Researcher: How can a small helical binder cover a surface that mixes aromatic and aliphatic side chains with charged ones, without burying polar groups unpartnered? The target is a MarR family winged helix-turn-helix transcriptional regulator from Clostridium.

Target sequence: MKDKFKNKGYIRGDNMHHDEFTYQYFFRAISHKLKLLGDEKLNKYELTHYQAWILGYINIHENEGISQVDLEKQVQRKGSSITNMLKVLEKNGFIIRKVDPNDERKKLIYTLPKAKELIDEFDKMVNDIEKTITLGMTEKQKAELPELLKIILKNLED

Starting binder, 65 residues: MKKMTLSELYDELSELIKKMKSADKSEKIRLADEMFDLIQKYVEETGDTELVDFIKWEVYLMVRR

The predicted pose of the binder on its target:
């Protein structure tokens, strides 16, 4: 490849007009950066993406009451692995399980302050990234960007 | 039997997001659960799990706002 571009001249001459990277380069670079930011947060708490989502899901439902059965119905077609995950999350201080005073056969699940701190940190991170990504864009550009991204997705999937 | 594409998933989620903008918190939670069901169906039909965790997290954050 290197010899082809250097030795043939026609790649270096008339066909090498761009000082820009391809669209594909930019998407790969942006995706990589966003992944690193999310992974850094999860590594701090020693959690997988799936575990973090489970904590968020429990958090939004806990005021109405959520049991392991309720969680299994929503998040897995095969419920056996959720039991082990909840034990780990409880042991590591992210959740607590309490007997439902209205049904002693049920345990309700609640997030603890450690989980709430994680959730708040992720919320702040997402908001900060959204502001940073569009810094220097006009309001018109911010409005057009999602529409252009949707066209690209459609071209690649449909 | 045709599998759901990512663009089709996005379109269905977008309609639910529009409803979420004017919803109270209990309705936001209900809409989020509907969105989680759609995402799970997409994963089961396609086997595409890599993107799913990020989409689910985004849905959760919408309920908080």
């Amino acid at each position: 490849m290197k010899d082809k571009f250097k030795n043939k001249g026609y790649i270096r001459g008339d066909n090498m007009h761009h000082d820009e990277f391809t669209y594909q380069y930019f998407f790969r670079a942006i995706s990589h950066k966003l992944k690193l930011l999310g992974d850094e947060k999860l590594n701090k708490y020693e959690l997988t993406h799936y575990q973090a989502w489970i904590l968020g899901y429990i958090n939004i439902h806990e005021n109405e009451g959520i049991s392991q059965v309720d969680l299994e119905k929503q998040v897995q077609r095969k419920g056996s692995s959720i039991t082990n995950m909840l034990k780990v999350l409880e042991k590591n201080g992210f959740i607590i399980r309490k007997v439902d005073p209205n049904d002693e056969r049920k345990k309700l699940i609640y997030t603890l302050p450690k989980a709430k701190e994680l959730i708040d940190e992720f919320d702040k991170m997402v908001n900060d990234i959204e502001k940073t990504i569009t810094l220097g864009m006009t309001e018109k550009q911010k409005a057009e960007l999602p529409e252009l991204l949707k066209i690209i997705l459609k071209n690649l999937e449909d | 039997m045709k599998k759901m594409t990512l663009s089709e998933l996005y379109d269905e989620l977008s309609e639910l997001i529009k409803k979420m903008k004017s919803a109270d918190k209990s309705e936001k939670i209900r809409l989020a659960d509907e969105m989680f069901d759609l995402i799970q169906k997409y994963v089961e039909e396609t086997g595409d799990t890599e993107l799913v965790d990020f989409i689910k997290w985004e849905v959760y954050l919408m309920v908080r706002r």

Modeller: Every structure and every gain, loss or tie here is a computational estimate, not a measurement. Each round applies replacements to the binder and is compared with the running best.

Researcher: Do S7→D, D33→Q and F36→G tend to improve or spoil binding?

Modeller: They spoil predicted binding badly. Binder S7 hydrogen-bonds to target K154's backbone, while in helix 2, D33 bonds to target Y57 and H61 and F36 rests against target W53 and Y57. The variant has no reliable pose, though glycine plausibly costs both packing and helix stability.

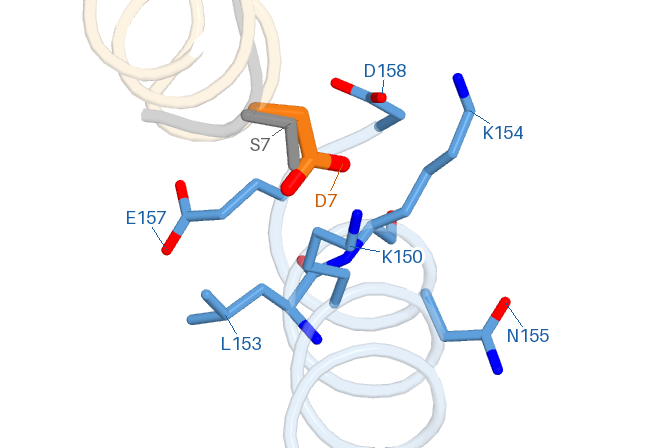
S7→D overlaid on the earlier pose near target K154 and E157, with the old side chain gray, the new orange and target residues blue. Here and below, any dashes link polar atoms that lie close in one sampled model; the text counts only contacts that most of the models share.

Researcher: L6→M, Y10→H, Q40→E and R64→Q: keep or toss?

Modeller: Either; predicted binding is about the same, so the start remains the running best. The binder gives up R64's salt bridges to target D120 and D123 and Y10's contact with target K150, while M6 gains a backbone bond to target E157. Those lost contacts may be dispensable, or offset.

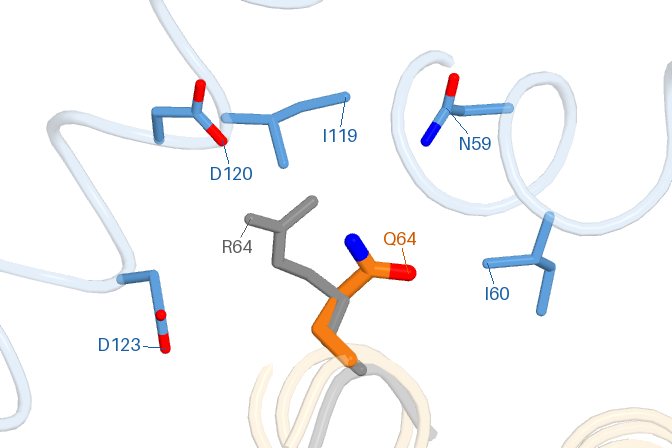
R64→Q beside target I119, D120 and D123.

Researcher: Say we engineer in L6→I, Y10→M, D33→P and F36→L. Gain, loss or no real change?

Modeller: A predicted loss, with no dependable pose. Proline cannot make D33's side-chain bonds to target Y57 and H61 and may distort binder helix 2, but it is only one suspect.

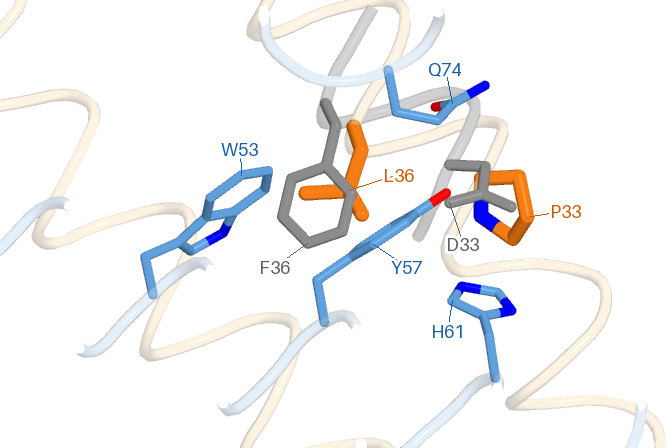
F36→L and D33→P near target W53, Y57 and H61.

Researcher: Would D37→E, E44→D, L61→K and R64→I help or hurt?

Modeller: Seemingly neither, in the predictions, so the start stays. Binder K61 retains leucine's contact with target V126 but not D123, which I64 now touches without a salt bridge. Again, arginine at binder position 64 looks negotiable.

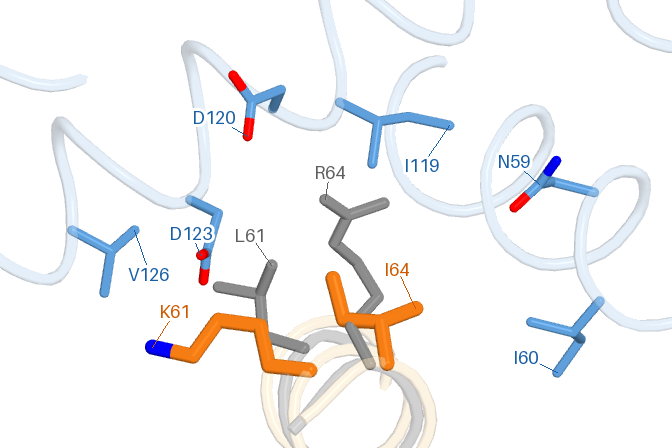
R64→I and L61→K near target D123 and V126.

Researcher: Y60→L: keep or toss?

Modeller: Keep; predicted binding improves greatly, making this the running best. In binder helix 3, tyrosine lies against target G56, I60 and I119 and hydrogen-bonds to N59. Leucine gives up target N59 and I119, holds G56 and I60, and adds W53. A compact, branched hydrocarbon probably fits better over the space left by the target's glycine.

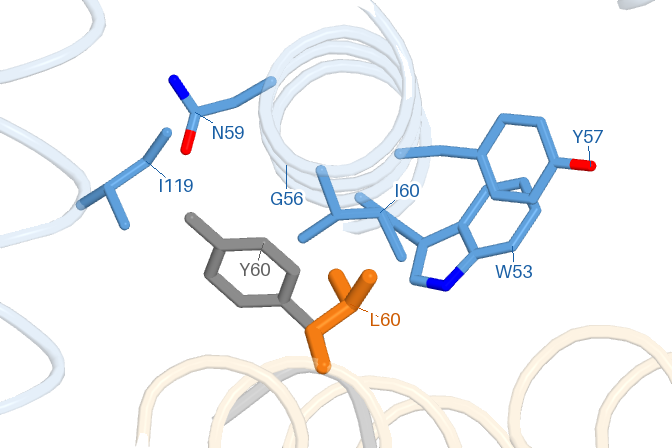
Y60→L among target W53, G56, N59 and I60.

Researcher: Suppose we add S7→T, F36→I, K56→A and L61→K. Gain or loss?

Modeller: A predicted gain, and all four carry forward. Binder T7 adds a hydrogen bond to target E157, I36 trades target Y57 for Q74, and K61 adds a bond to target N127. Binder A56 still touches target W53, and Q40 now reaches target V75 and R77. Removing lysine may ease crowding and repulsion near that arginine, but no replacement is isolated.

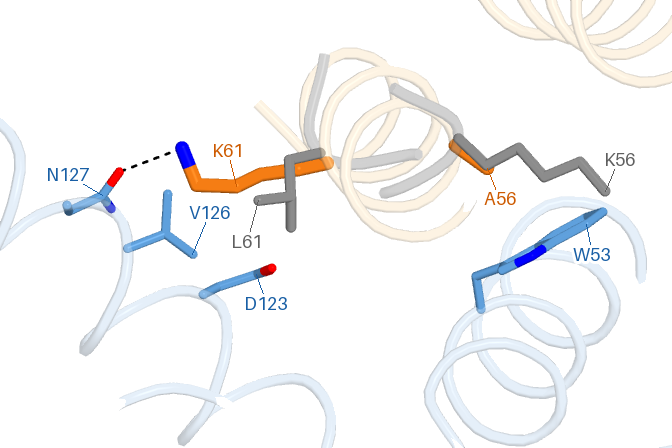
L61→K and K56→A with target W53, D123, V126 and N127.

Researcher: Do Y10→V, L31→I and D48→N tend to improve binding or spoil it?

Modeller: They improve it in the model and join the running best. Binder position 10, in helix 1, loses its contact with target K150, and none of the new residues steadily touches the target. The contacts don't explain this gain.

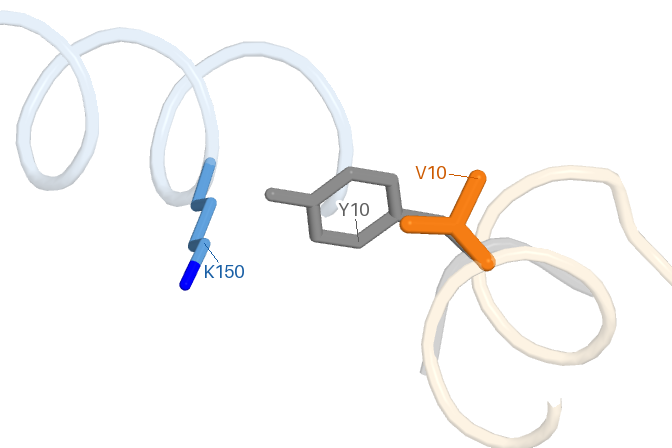
Y10→V beside target K150.

Researcher: Keep or toss I29→A, D37→G and D53→L?

Modeller: Toss; predicted binding falls sharply. Binder D53, in helix 3, hydrogen-bonds to target W53 and forms a salt bridge with R77. Leucine preserves the packing against target H49, Y50 and W53 but makes neither polar link. Binder G37 also loses aspartate's bond to target Q74, and Q40 lets go of target W53 and R77. A polar network seems to unravel.

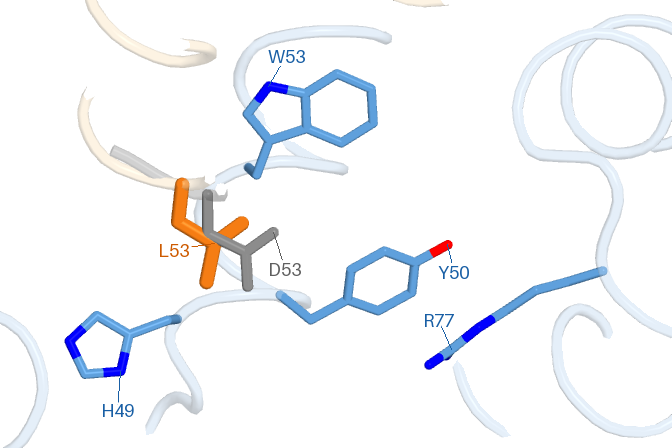
D53→L among target H49, Y50, W53 and R77.

Researcher: Say we introduce D37→S, E58→Q, L60→V and V63→A. Gain, loss or neither?

Modeller: A computed loss. Binder V60 no longer reaches target W53 or I60, A63 only grazes target I60, and S37 lacks the bond to target Q74. Shorter side chains probably leave the interface underfilled.

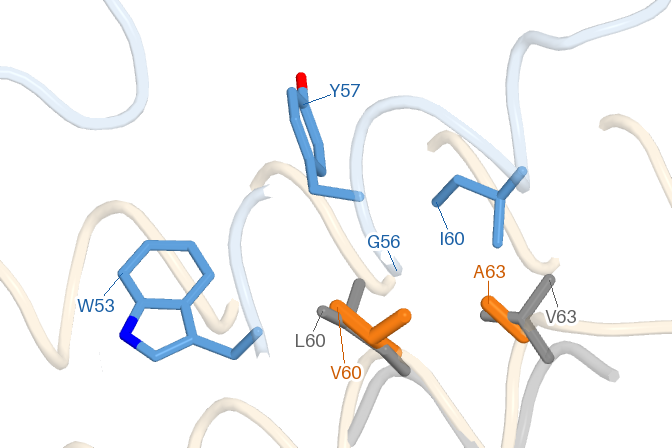
L60→V and V63→A near target W53, G56, Y57 and I60.

Researcher: Are E8→G, V52→F, D53→E and K61→Q likely to help or harm?

Modeller: They harm predicted binding. Binder Q61 keeps lysine's partners and F52 gains packing on target Y50 and W53, but E53 touches only target H49. Glutamate has aspartate's charge yet misses target R77, suggesting that length matters too.

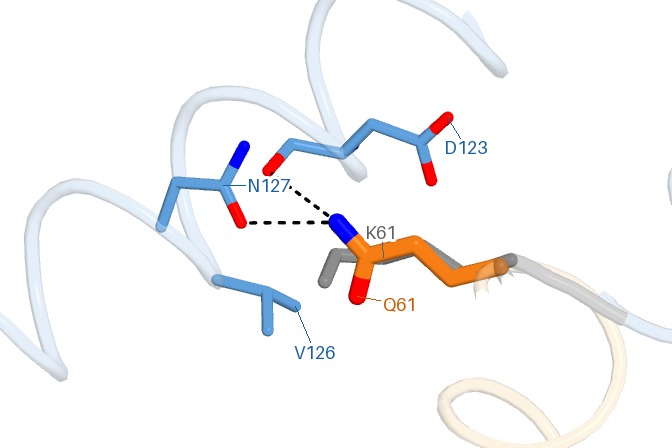
K61→Q beside target D123, V126 and N127.

Researcher: D33→L, V43→D and W57→I: keep or toss?

Modeller: Toss; modelled binding is far worse. Binder W57 spans target A52, W53, L118, I119 and F122 and hydrogen-bonds to D123; isoleucine retains only target W53 and F122. Binder L33 also forfeits aspartate's hydrogen bonds. A new salt bridge from binder D43 to target R77 apparently cannot compensate.

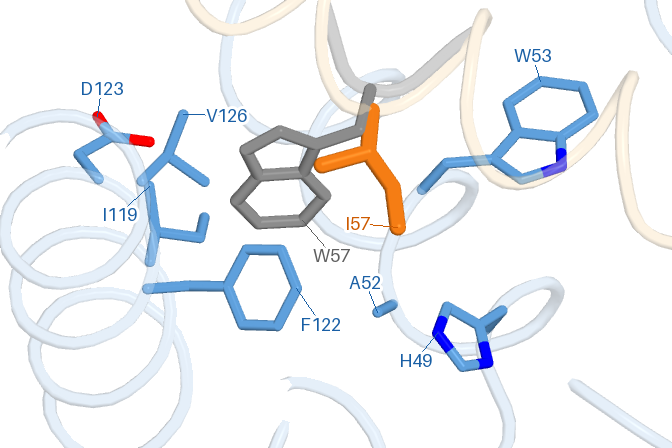
W57→I among target A52, W53, I119, F122 and D123.

Researcher: If we build in D33→S, F54→T and A56→Q, is that a gain or a loss?

Modeller: A large predicted loss. Binder S33 loses the bonds to target Y57, H61 and Q74, and T54 loses phenylalanine's contact with target V126. Binder Q56 bonds to target W53 and R77, but Q40 leaves target W53, perhaps crowded out.

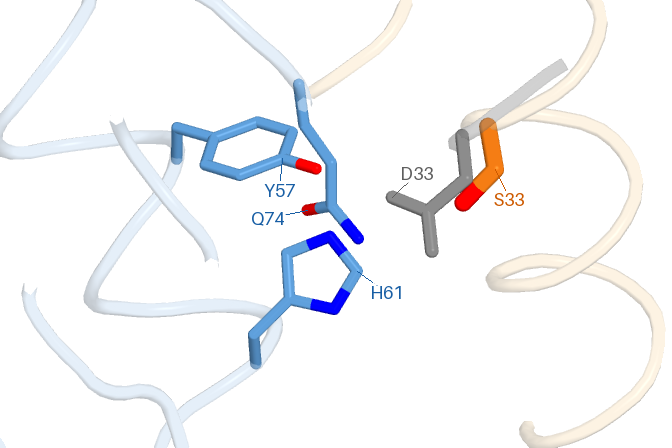
D33→S near target Y57, H61 and Q74.

Researcher: Do T7→S, I36→F and A56→R tend to improve or spoil things?

Modeller: They spoil predicted binding severely. Two restore starting residues, with binder F36 returning from target Q74 to Y57. Binder R56 touches target W53, as alanine does, while Q40 loses target W53 and V75. Extra bulk around that tryptophan may be the trouble.

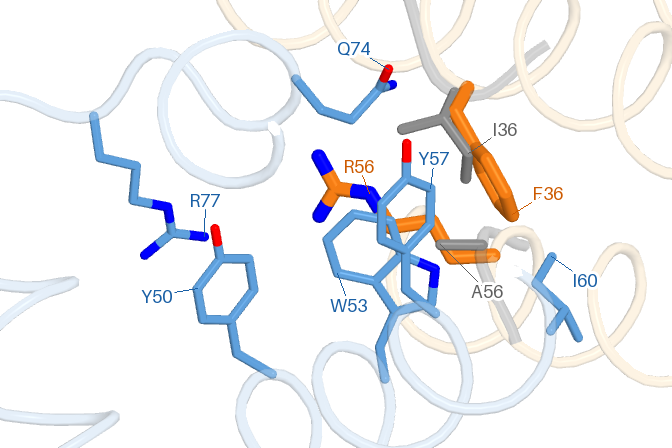
I36→F and A56→R near target W53, Y57, Q74 and R77.

Researcher: Keep or toss E8→N, I29→V, D53→L and L60→A?

Modeller: Toss; computed binding drops steeply. Binder L53 again lacks the polar links to target W53 and R77. Binder A60 holds only target I60, where leucine also covers W53, G56 and Y57. Either loss could matter.

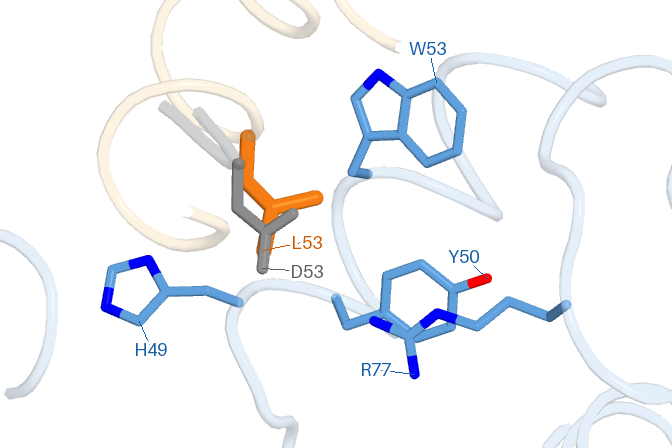
D53→L with target H49, Y50, W53 and R77.

Researcher: Say we make L6→P alone. Gain, loss or no change?

Modeller: A predicted loss. Proline touches target L153 and E157, where leucine has no steady partner, yet binder Q40 loses target W53 and V75. Altering the start of binder helix 1 may shift the fold or its seating.

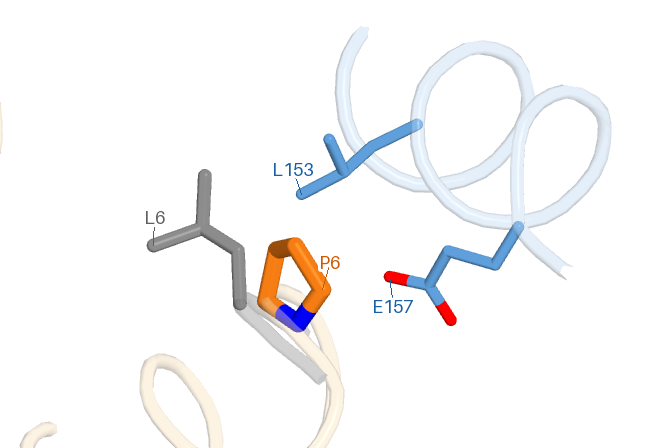
L6→P beside target L153 and E157.

Researcher: Would V43→E, D53→I, V63→E and R65→N improve or spoil binding?

Modeller: They spoil it heavily in the prediction, and no trustworthy pose emerges. Binder position 53 loses the acid that pairs with target R77, and position 63 puts a charge where valine meets target I60. Both are plausible causes.

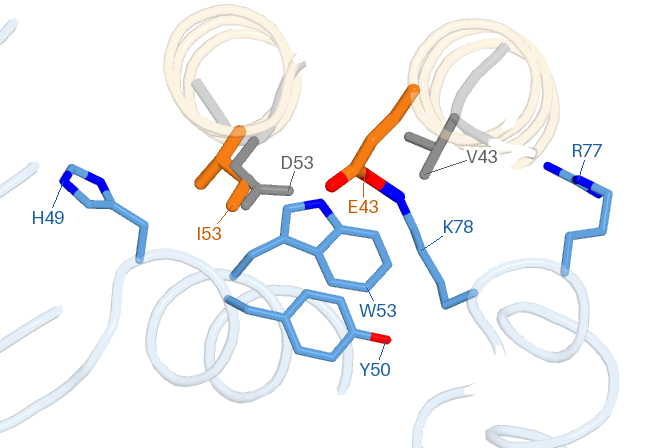
D53→I and V43→E near target Y50, W53 and R77.

Researcher: I29→V, E50→Q, V63→A and R65→N: keep or toss?

Modeller: Toss; predicted binding worsens. Neutralizing binder E50 removes its salt bridge to target K35, and A63 scarcely reaches target I60. Binder positions 29 and 65 have only faint contacts to lose, making them weaker suspects.

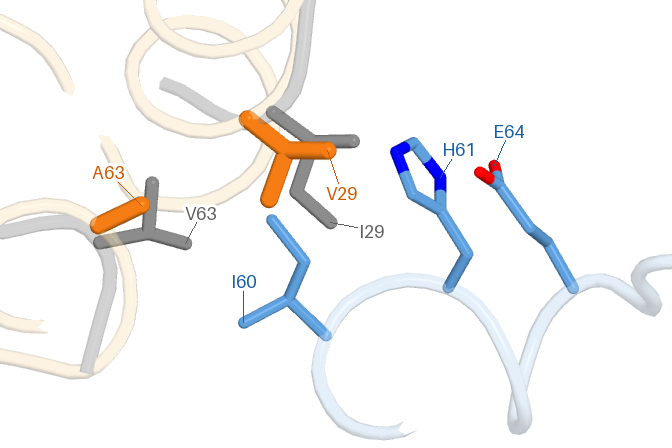
I29→V and V63→A near target I60, H61 and E64.

Researcher: Suppose we engineer in D37→N, V63→D and R65→Q. Gain or loss?

Modeller: A large computed loss, with the pose uncertain. Asparagine could in principle preserve binder D37's bond to target Q74, whereas aspartate at binder position 63 would be costly to bury against target I60. That makes it the likelier cause.

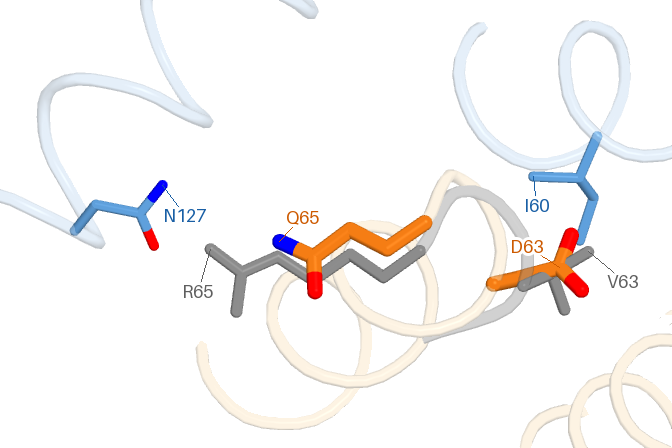
V63→D and R65→Q with target I60 and N127.

Researcher: Do E8→L, I29→M, D53→A and A56→R tend to help or hurt?

Modeller: They hurt predicted binding greatly. Binder M29 gains packing on target H61 and E64, but A53 retains only target H49. Binder R56 adds a backbone hydrogen bond with target W53, yet Q40 again loses target W53 and V75, consistent with crowding.

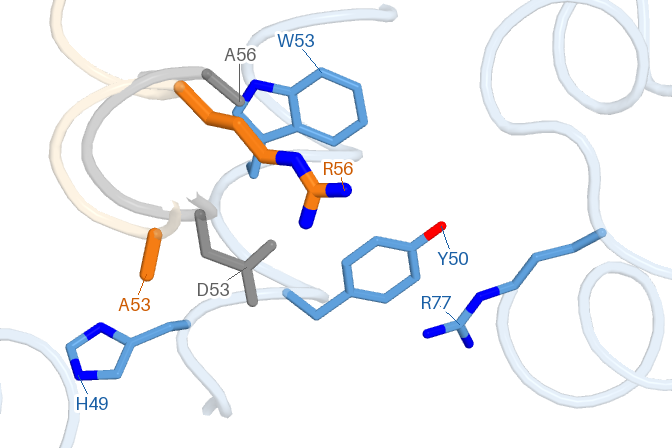
D53→A and A56→R among target H49, Y50, W53 and R77.

Researcher: Which design comes out best overall?

Modeller: The one from round seven, carrying S7→T, Y10→V, L31→I, F36→I, D48→N, K56→A, Y60→L and L61→K. Its predicted binding is far better than the start's, and its interface is modelled confidently.

Final sequence: MKKMTLTELVDELSELIKKMKSADKSEKIRIADEMIDLIQKYVEETGNTELVDFIAWEVLKMVRR

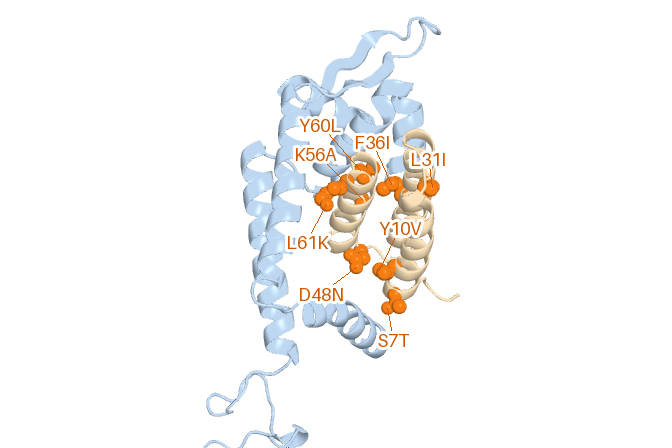
The final complex, with the target pale blue, the binder pale orange and side chains that differ from the start as orange spheres.

Researcher: What does this target want from a binder?

Modeller: The predictions favor a hydrophobic face on binder helix 3: tryptophan at 57 reaching target F122, leucine at 60 over target G56, and valine at 63 against target I60. Leucine 60 has the clearest support, since most other evidence comes from grouped replacements.

Around that face, they favor short aspartates at binder 53 for target W53 and R77, at 33 for target Y57 and H61, and at 37 for target Q74, plus binder E50 opposite target K35. Binder A56 and I36 seem to leave room for Q40 to reach target V75 and R77, while positions 61 and 64 look more tolerant.

They disfavor shrinking the hydrophobic core, charge at binder 63, bulk at 56, replacing aspartate 53 even with glutamate, and proline or glycine in the binder's helices.